# Designing a minibinder for a Chitinibacter cupredoxin domain-containing protein

The target is a cupredoxin domain-containing protein from Chitinibacter.

Target sequence: MLRAILLTLTTLIATTVVHAETTALTLTARANGFEPATLNAPAGKAIDLTVVNDSKAAVEFESKPLRQEKVIAPSKSIVIHLKPLAAGEYKFVNEYLEDKVRGVLVVK

Starting binder: QSESPEEELDRVREQARALFRRLRGAGIPVASFATGVGIPPASRARLFALKRRRRELRAEIRALQ

Computed backbone of the complex, before any changes:
Amino acid sequence: MLRAILLTLTTLIATTVVHAETTALTLTARANGFEPATLNAPAGKAIDLTVVNDSKAAVEFESKPLRQEKVIAPSKSIVIHLKPLAAGEYKFVNEYLEDKVRGVLVVK
Amino acid sequence: QSESPEEELDRVREQARALFRRLRGAGIPVASFATGVGIPPASRARLFALKRRRRELRAEIRALQ
């Protein structure tokens, strides 16, 4: 009787993706507003902002202080990559409905 | 007396927003604003001219930074 106990030491290296320098945020655009209307992010960290168009019309995400102007087709989403921001308030709108559909990114 | 690119951008943005409000007030659905389909020809030409100028000005301002 040959007892071949092959102990295969399988070292499972868990590769953790470190996101400490990037903040992920999600913004949903609807016909009647943004959800949420106020986003919060830490100062000095890059931001991956996902904008989801949950409506039947195109949305133009527009912000002068963020230097962004993106058209999002109905039922589509995009990711906007923002460089680290100083503390402050960064207004954004749906340009097609700027008097009705507004939000703010608060960076602290 | 020349206007800075940043000042012109602010004016062009306000003109585009005013046009969008007038089109909505005239019953043009927001779905028409990206493509221009269903917008009367003179208003459609104005809208695309404003969008083009806005894009040009943002590129100009970015090049100055």

Every structure and binding outcome here is a prediction from a modeled interface, not a measurement.

## Step 1

The first swap puts lysine in place of Arg54, a residue in the binder's third helix that forms salt bridges with the target's Glu60, Glu69 and Glu95. Is the variant predicted to be a stronger binder than the starting design?

Result: Yes, stronger. Lys54 keeps those bridges, adds one to the target's Glu62 and rests against Glu69, while the binder's Arg58 gives up its own bridge to Glu62. Lysine's compact charged tip probably fits this acidic cluster better. The variant becomes the best design so far.

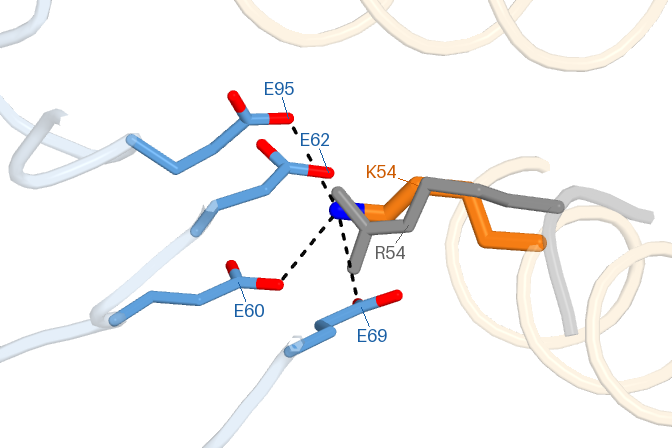
Lysine in place of Arg54 near the target's Glu60, Glu62, Glu69 and Glu95, with the old side chain gray, the new one orange and target residues blue. The close-ups each come from a single predicted structure, whose polar contacts are dashed; the text goes by what most predictions agree on, which may be fewer bonds.

## Step 2

Tyrosines go in place of Arg17 and Phe20 in the first helix, and methionine in place of Ile28, a loop residue without steady target contact. Arg17 pairs with the target's Glu62 and Glu95 and lies against Glu98; Phe20 rests on Glu95 and Tyr96. Are these swaps likely to reinforce the interaction?

Result: No, they likely undermine it badly. The model cannot place the binder reliably, so no single swap can be blamed.

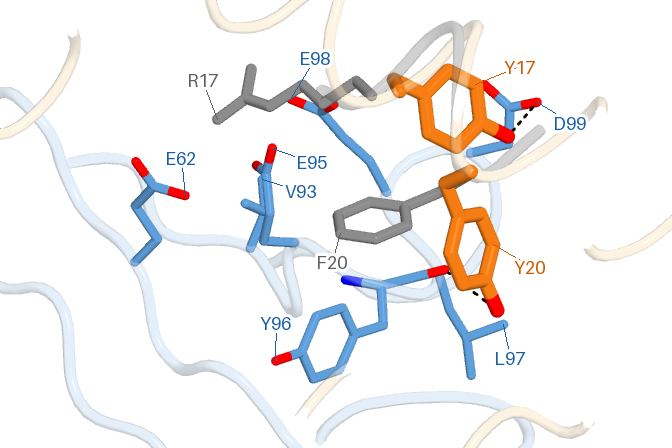
Tyrosines in place of Arg17 and Phe20, near the target's Glu62, Glu95, Tyr96 and Glu98.

## Step 3

This step tries methionine in place of Phe20, alanine in place of Arg24 and asparagine in place of Ala34. Phe20 lies against the target's Glu95 and Tyr96. Arg24, also in the first helix, hydrogen-bonds to the target's Tyr96 backbone, leans on Leu97 and pairs with Asp99, though it sits near the like-charged Lys100. Ala34, in the second helix, only grazes the target. How does the variant compare with the best design so far?

Result: It is predicted to bind far more weakly, with no dependable pose. Losing both an aromatic ring and a well-connected arginine is a plausible cause.

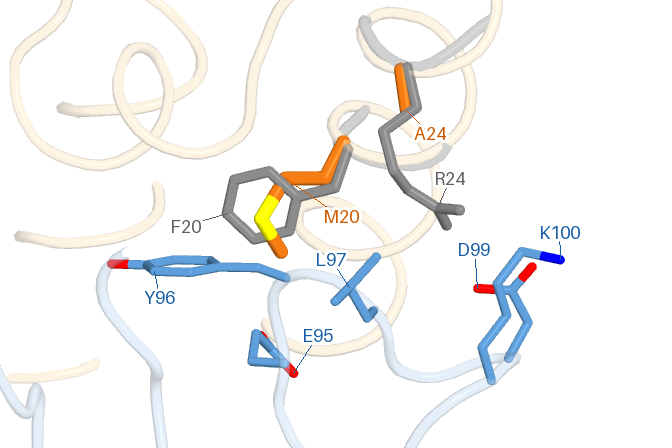
Alanine in place of Arg24 and methionine in place of Phe20, laid onto the earlier design's pose beside the target's Glu95, Tyr96, Leu97 and Asp99.

## Step 4

Proline goes in place of Val30, which sits in the second helix against the target's Ala57, Tyr96 and Leu97. Does this favor or disfavor binding?

Result: It strongly disfavors predicted binding. Pro30 only brushes those residues, and the binder's Arg21 no longer rests on the target's Asp99. Proline probably fills this hydrophobic patch less well and may distort the helix.

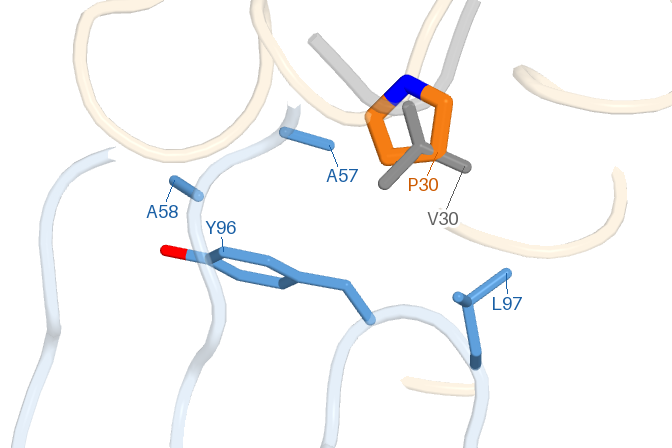
Proline in place of Val30, near the target's Ala57, Ala58, Tyr96 and Leu97.

## Step 5

Glutamine goes in place of Asp10, a first-helix residue that pairs with the target's Lys64. Leucine goes in place of Lys51, which makes no steady contact from the third helix. Would you expect a better or a worse binder?

Result: A much worse binder, by prediction. Gln10 hardly reaches Lys64, and Leu51 stays out of contact. The binder's Arg24 loses its backbone hydrogen bond, and Lys54 its bridge to the target's Glu69. New contacts, from the binder's Ala31 to the target's Ala57 and from its Arg62 to Glu69, do not compensate. Removing the charge at position 10 may contribute, but neither swap is tested alone.

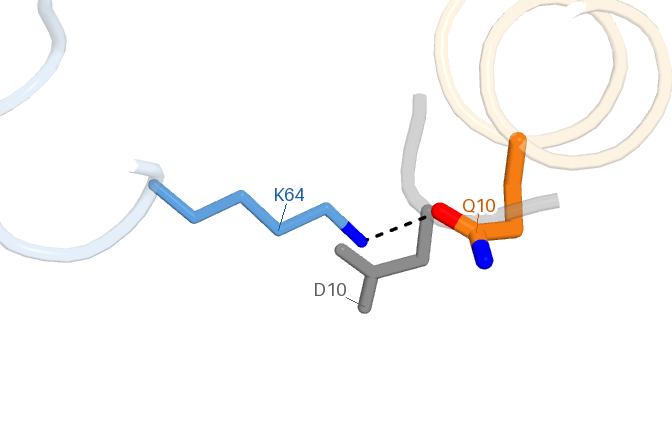
Glutamine in place of Asp10, near the target's Lys64.

## Step 6

Alanine goes in place of Arg24, which holds the target's loop from Tyr96 to Asp99. Tryptophan goes in place of Gln65, the binder's last residue, which now just grazes the target's Arg67. Is this variant predicted to be a stronger binder?

Result: No, far weaker, and its position on the target is uncertain. Alanine can supply neither Arg24's hydrogen bond nor its salt bridge, which seems the likelier cause, though the tryptophan may also matter.

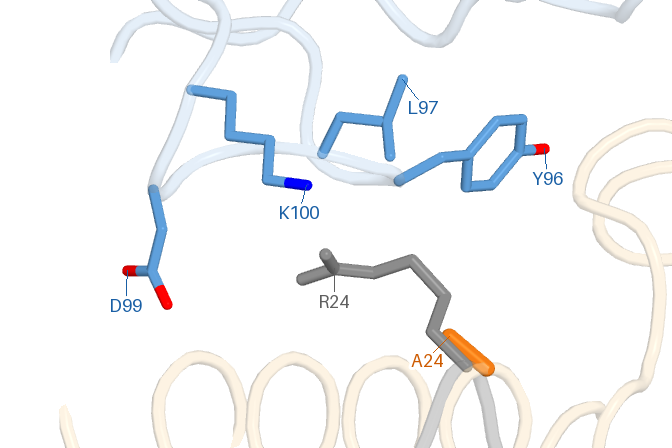
Alanine in place of Arg24, near the target's Tyr96, Leu97, Asp99 and Lys100.

## Step 7

Arginine goes in place of the binder's Ala34, which lightly touches the target's Ala58, Val71 and Tyr96. Is the interaction likely to be reinforced?

Result: No, it is likely left about as it is. Arg34 settles against Ala58 and Val71, so there is room for a large side chain. These nonpolar neighbors offer its charge no partner, which may explain the lack of gain. The swap is not kept.

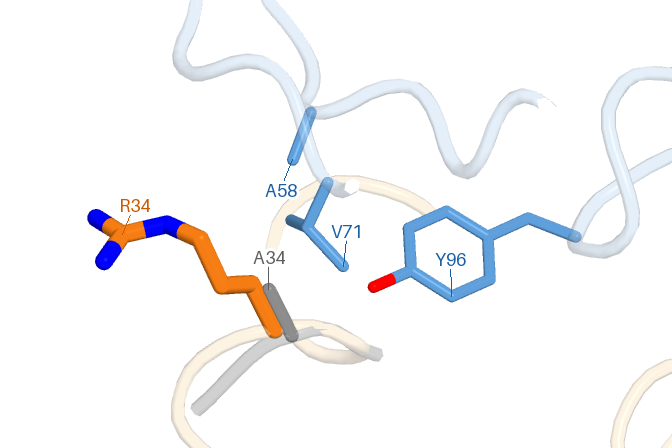
Arginine in place of Ala34, near the target's Ala58, Val71 and Tyr96.

## Step 8

In the first helix, leucine goes in place of Ala16, which skims the target's Glu95, and tyrosine in place of Phe20, which rests on Glu95 and Tyr96. How does this variant bind compared with the best design so far?

Result: It is predicted to bind more tightly, and both swaps carry forward. Leu16 and Tyr20 touch the same residues as their predecessors, so the contacts do not explain the gain or show which swap provides it.

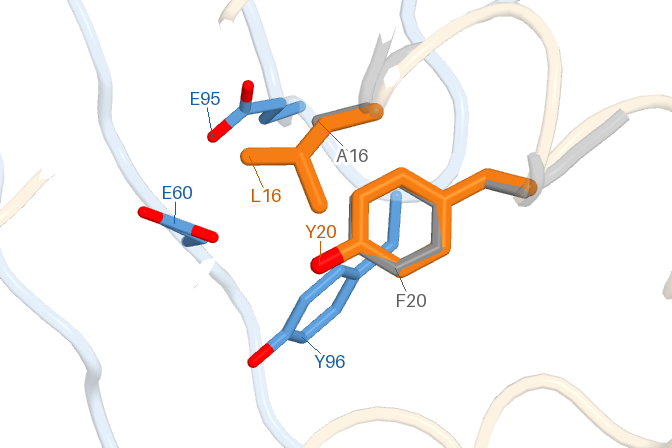
Tyrosine in place of Phe20 and leucine in place of Ala16, near the target's Glu60, Glu95 and Tyr96.

## Step 9

This step puts arginine in place of Glu6, isoleucine in place of Leu16 and valine in place of Ala34. Glu6, in the first helix, has no steady contact. Leu16 grazes the target's Glu95, and Ala34 its Ala58 and Tyr96. Do the swaps favor or disfavor binding?

Result: They sharply disfavor it in the model. Val34 now presses on Tyr96, Arg6 and Ile16 add nothing, and the binder's Arg13 stops lying against the target's Glu62. These small changes hardly account for the drop. Isoleucine and valine, both branched near the backbone, may suit the helices poorly.

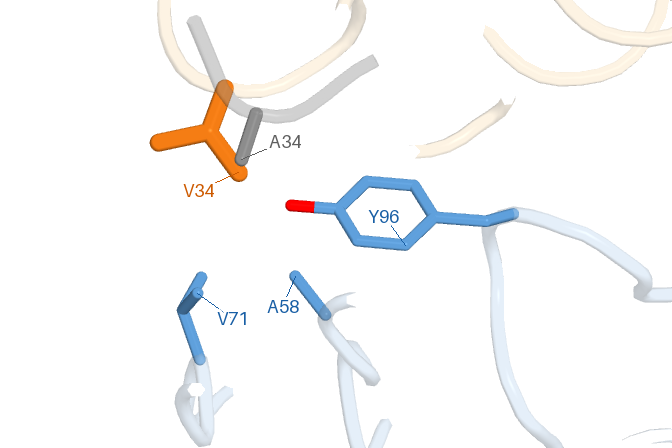
Valine in place of Ala34, near the target's Ala58, Val71 and Tyr96.

## Step 10

Tyrosine goes in place of Arg17, phenylalanine in place of Ala34 and isoleucine in place of Val37. Arg17 pairs with the target's Glu62 and rests on Glu95 and Glu98. Ala34 is barely in contact, and Val37, in a loop, has no steady partner. Does this make a better or a worse binder?

Result: A better binder, by prediction, and all three swaps are kept. Tyr17 hydrogen-bonds to Glu62 and lies against all three glutamates. Phe34 covers the target's Ala58 and Val71, Ile37 stays clear, and the binder's Tyr20 gains a hydrogen bond to Glu95.

The rings plausibly add close-fitting surface while tyrosine hydroxyls satisfy the acids, but the credit cannot be divided. Both tyrosines also appear in step 2, so that loss may reflect Met28 or the different neighboring residues.

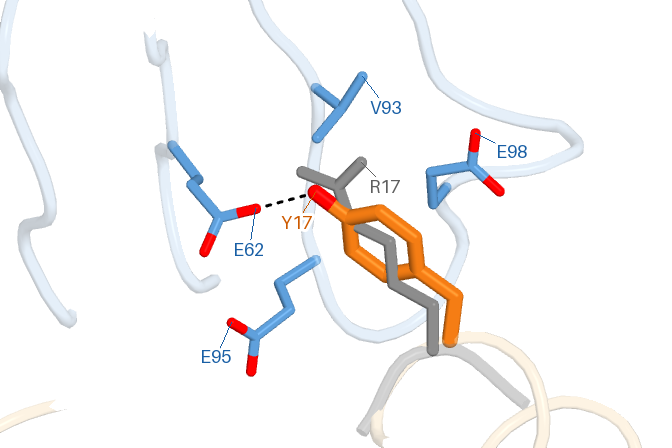
Tyrosine in place of Arg17, near the target's Glu62, Val93, Glu95 and Glu98.

## Step 11

Phenylalanine goes in place of the binder's Tyr20, which hydrogen-bonds to the target's Glu95 and rests on it and Tyr96. Is the variant predicted to be a stronger binder?

Result: No, much weaker, with no trustworthy pose. Only a hydroxyl is removed, suggesting that its bond to Glu95 matters. Earlier designs dock with Phe20, so this dependence seems to arise with the newer swaps around it.

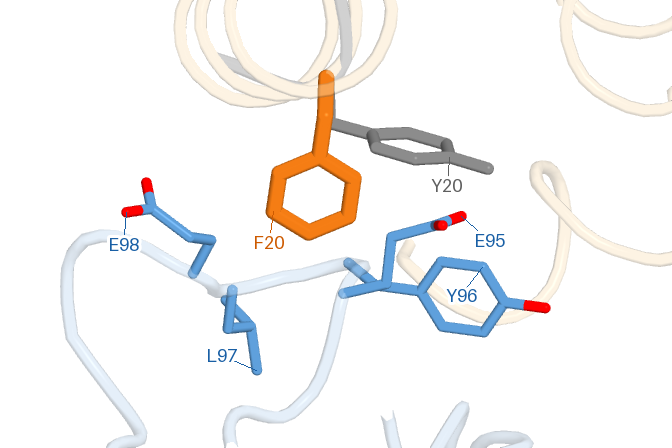
Phenylalanine in place of Tyr20, laid onto the earlier design's pose beside the target's Glu95, Tyr96, Leu97 and Glu98.

## Step 12

Isoleucine goes in place of Arg21, a first-helix residue that forms a salt bridge with the target's Glu98 and leans on Asp99. Is this likely to reinforce the interaction?

Result: No, it likely undermines it severely, and the model finds no reliable placement. A short, nonpolar side chain presumably leaves these two acids without a suitable partner.

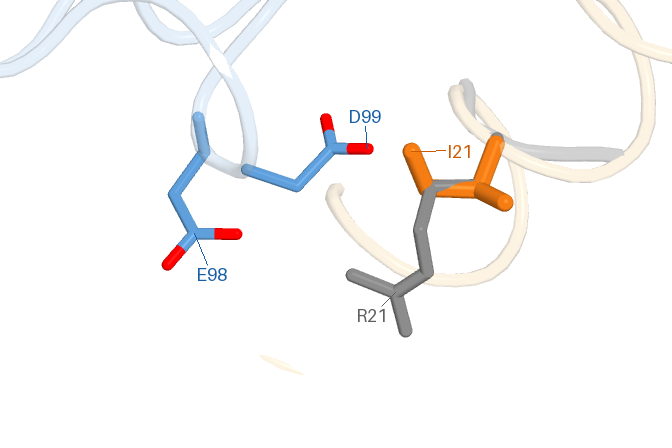
Isoleucine in place of Arg21, laid onto the earlier design's pose beside the target's Glu98 and Asp99.

## Step 13

Histidine goes in place of Arg13, which pairs with the target's Glu62 from the first helix. Lysine goes in place of Arg24, the binder's link to the target's Tyr96, Leu97 and Asp99. How does the variant compare with the best design so far?

Result: It is expected to bind far more weakly, and its pose is unresolved. Histidine is shorter and mostly neutral, while lysine keeps the charge but offers fewer hydrogen-bond donors. Either could be responsible.

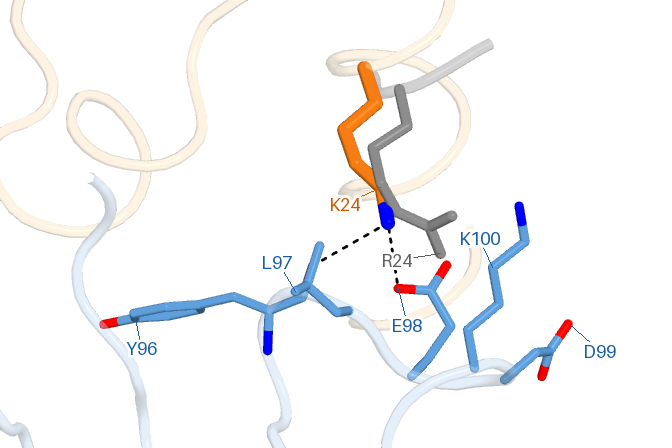
Lysine in place of Arg24, near the target's Tyr96, Leu97, Asp99 and Lys100.

## Step 14

Asparagine goes in place of the binder's Arg21, the partner of the target's Glu98 and Asp99. Does this favor or disfavor binding?

Result: It heavily disfavors predicted binding. Asn21 loses the Glu98 bridge and scarcely reaches Asp99. A new hydrogen bond from the binder's Arg58 to the target's Arg67 backbone does not make up for it. Together with step 12, this suggests that position 21 needs length, positive charge or both.

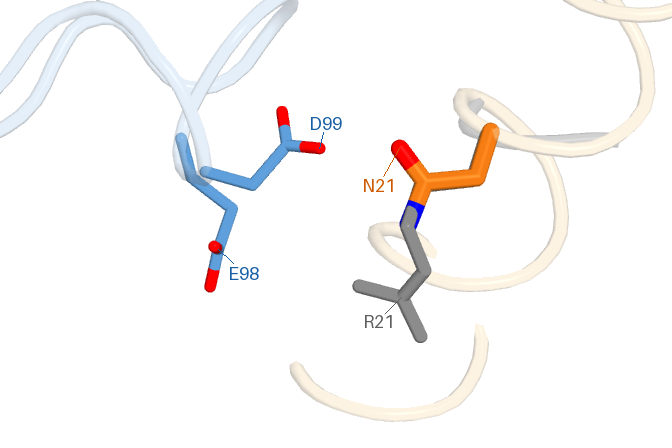
Asparagine in place of Arg21, near the target's Glu98 and Asp99.

## Step 15

This step tries arginine in place of Tyr17, leucine in place of Tyr20 and alanine in place of Val30. The tyrosines hydrogen-bond to the target's Glu62 and Glu95, respectively, and Val30 sits against its Ala57, Tyr96 and Leu97. Would you expect a better or a worse binder?

Result: A far worse one is predicted, with no convincing pose. Earlier designs accommodate Arg17, so the lost ring and hydroxyl at position 20 and the smaller residue at 30 are likelier suspects, though none is isolated.

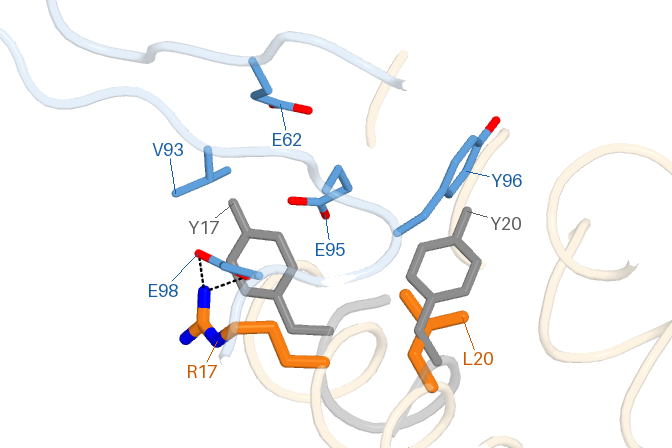
Arginine in place of Tyr17 and leucine in place of Tyr20, near the target's Glu62, Glu95, Tyr96 and Glu98.

## Step 16

Methionine goes in place of Arg13 and proline in place of Arg24. These arginines form salt bridges with the target's Glu62 and Asp99, respectively, and Arg24 also bonds to its Tyr96 backbone. Is the variant predicted to be a stronger binder?

Result: No, far weaker, and the model cannot settle on a pose. Neither replacement can form a salt bridge, and proline may also disrupt the first helix.

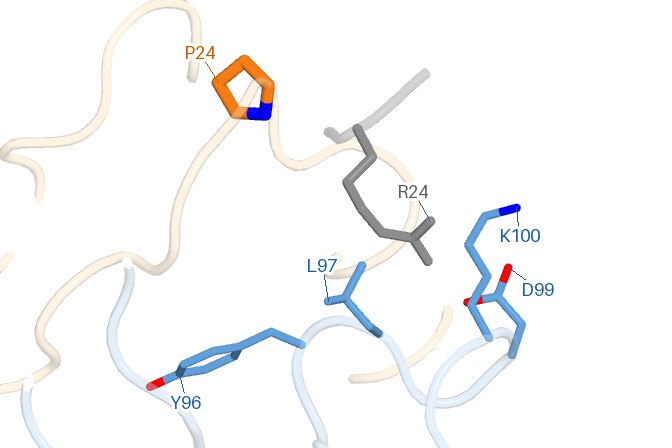
Proline in place of Arg24, laid onto the earlier design's pose beside the target's Tyr96, Leu97, Asp99 and Lys100.

## The overall best design

The step 10 design is the overall best, carrying Leu16, Tyr17, Tyr20, Phe34, Ile37 and Lys54. Its interface is confidently modeled, and it is predicted to bind far better than the starting design.

Final binder: QSESPEEELDRVREQLYALYRRLRGAGIPVASFFTGIGIPPASRARLFALKRRKRELRAEIRALQ

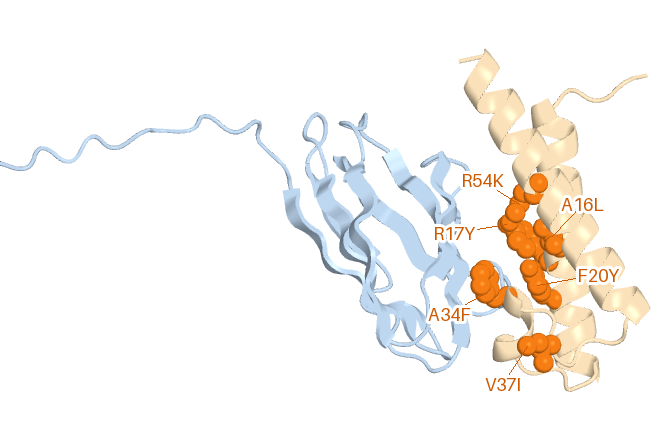
The final complex, with the target pale blue, the binder pale orange and the side chains that differ from the start as orange spheres.

## What this target wants from a binder

The predictions favor positive charges and tyrosine hydroxyls facing the target's acidic strands and its loop from Glu95 to Asp99. Single swaps give the clearest support: the binder's Lys54 among the target's Glu60, Glu62, Glu69 and Glu95, its Arg21 against Glu98, and its Tyr20 bonded to Glu95.

They also favor keeping the binder's Arg24 on that loop, Arg13 and Tyr17 at the target's Glu62, and Asp10 opposite Lys64, although these change only in combination with other swaps. The binder's Arg58 pairs with the target's Glu69 but is never varied.

On the second helix, the predictions favor nonpolar side chains: Val30 against the target's Ala57, Tyr96 and Leu97, the untested Phe33 on Tyr96, and probably Phe34 over Ala58 and Val71. They argue against proline at position 30, short neutral residues at 21, removing the Tyr20 hydroxyl from the final design, and giving up Arg24.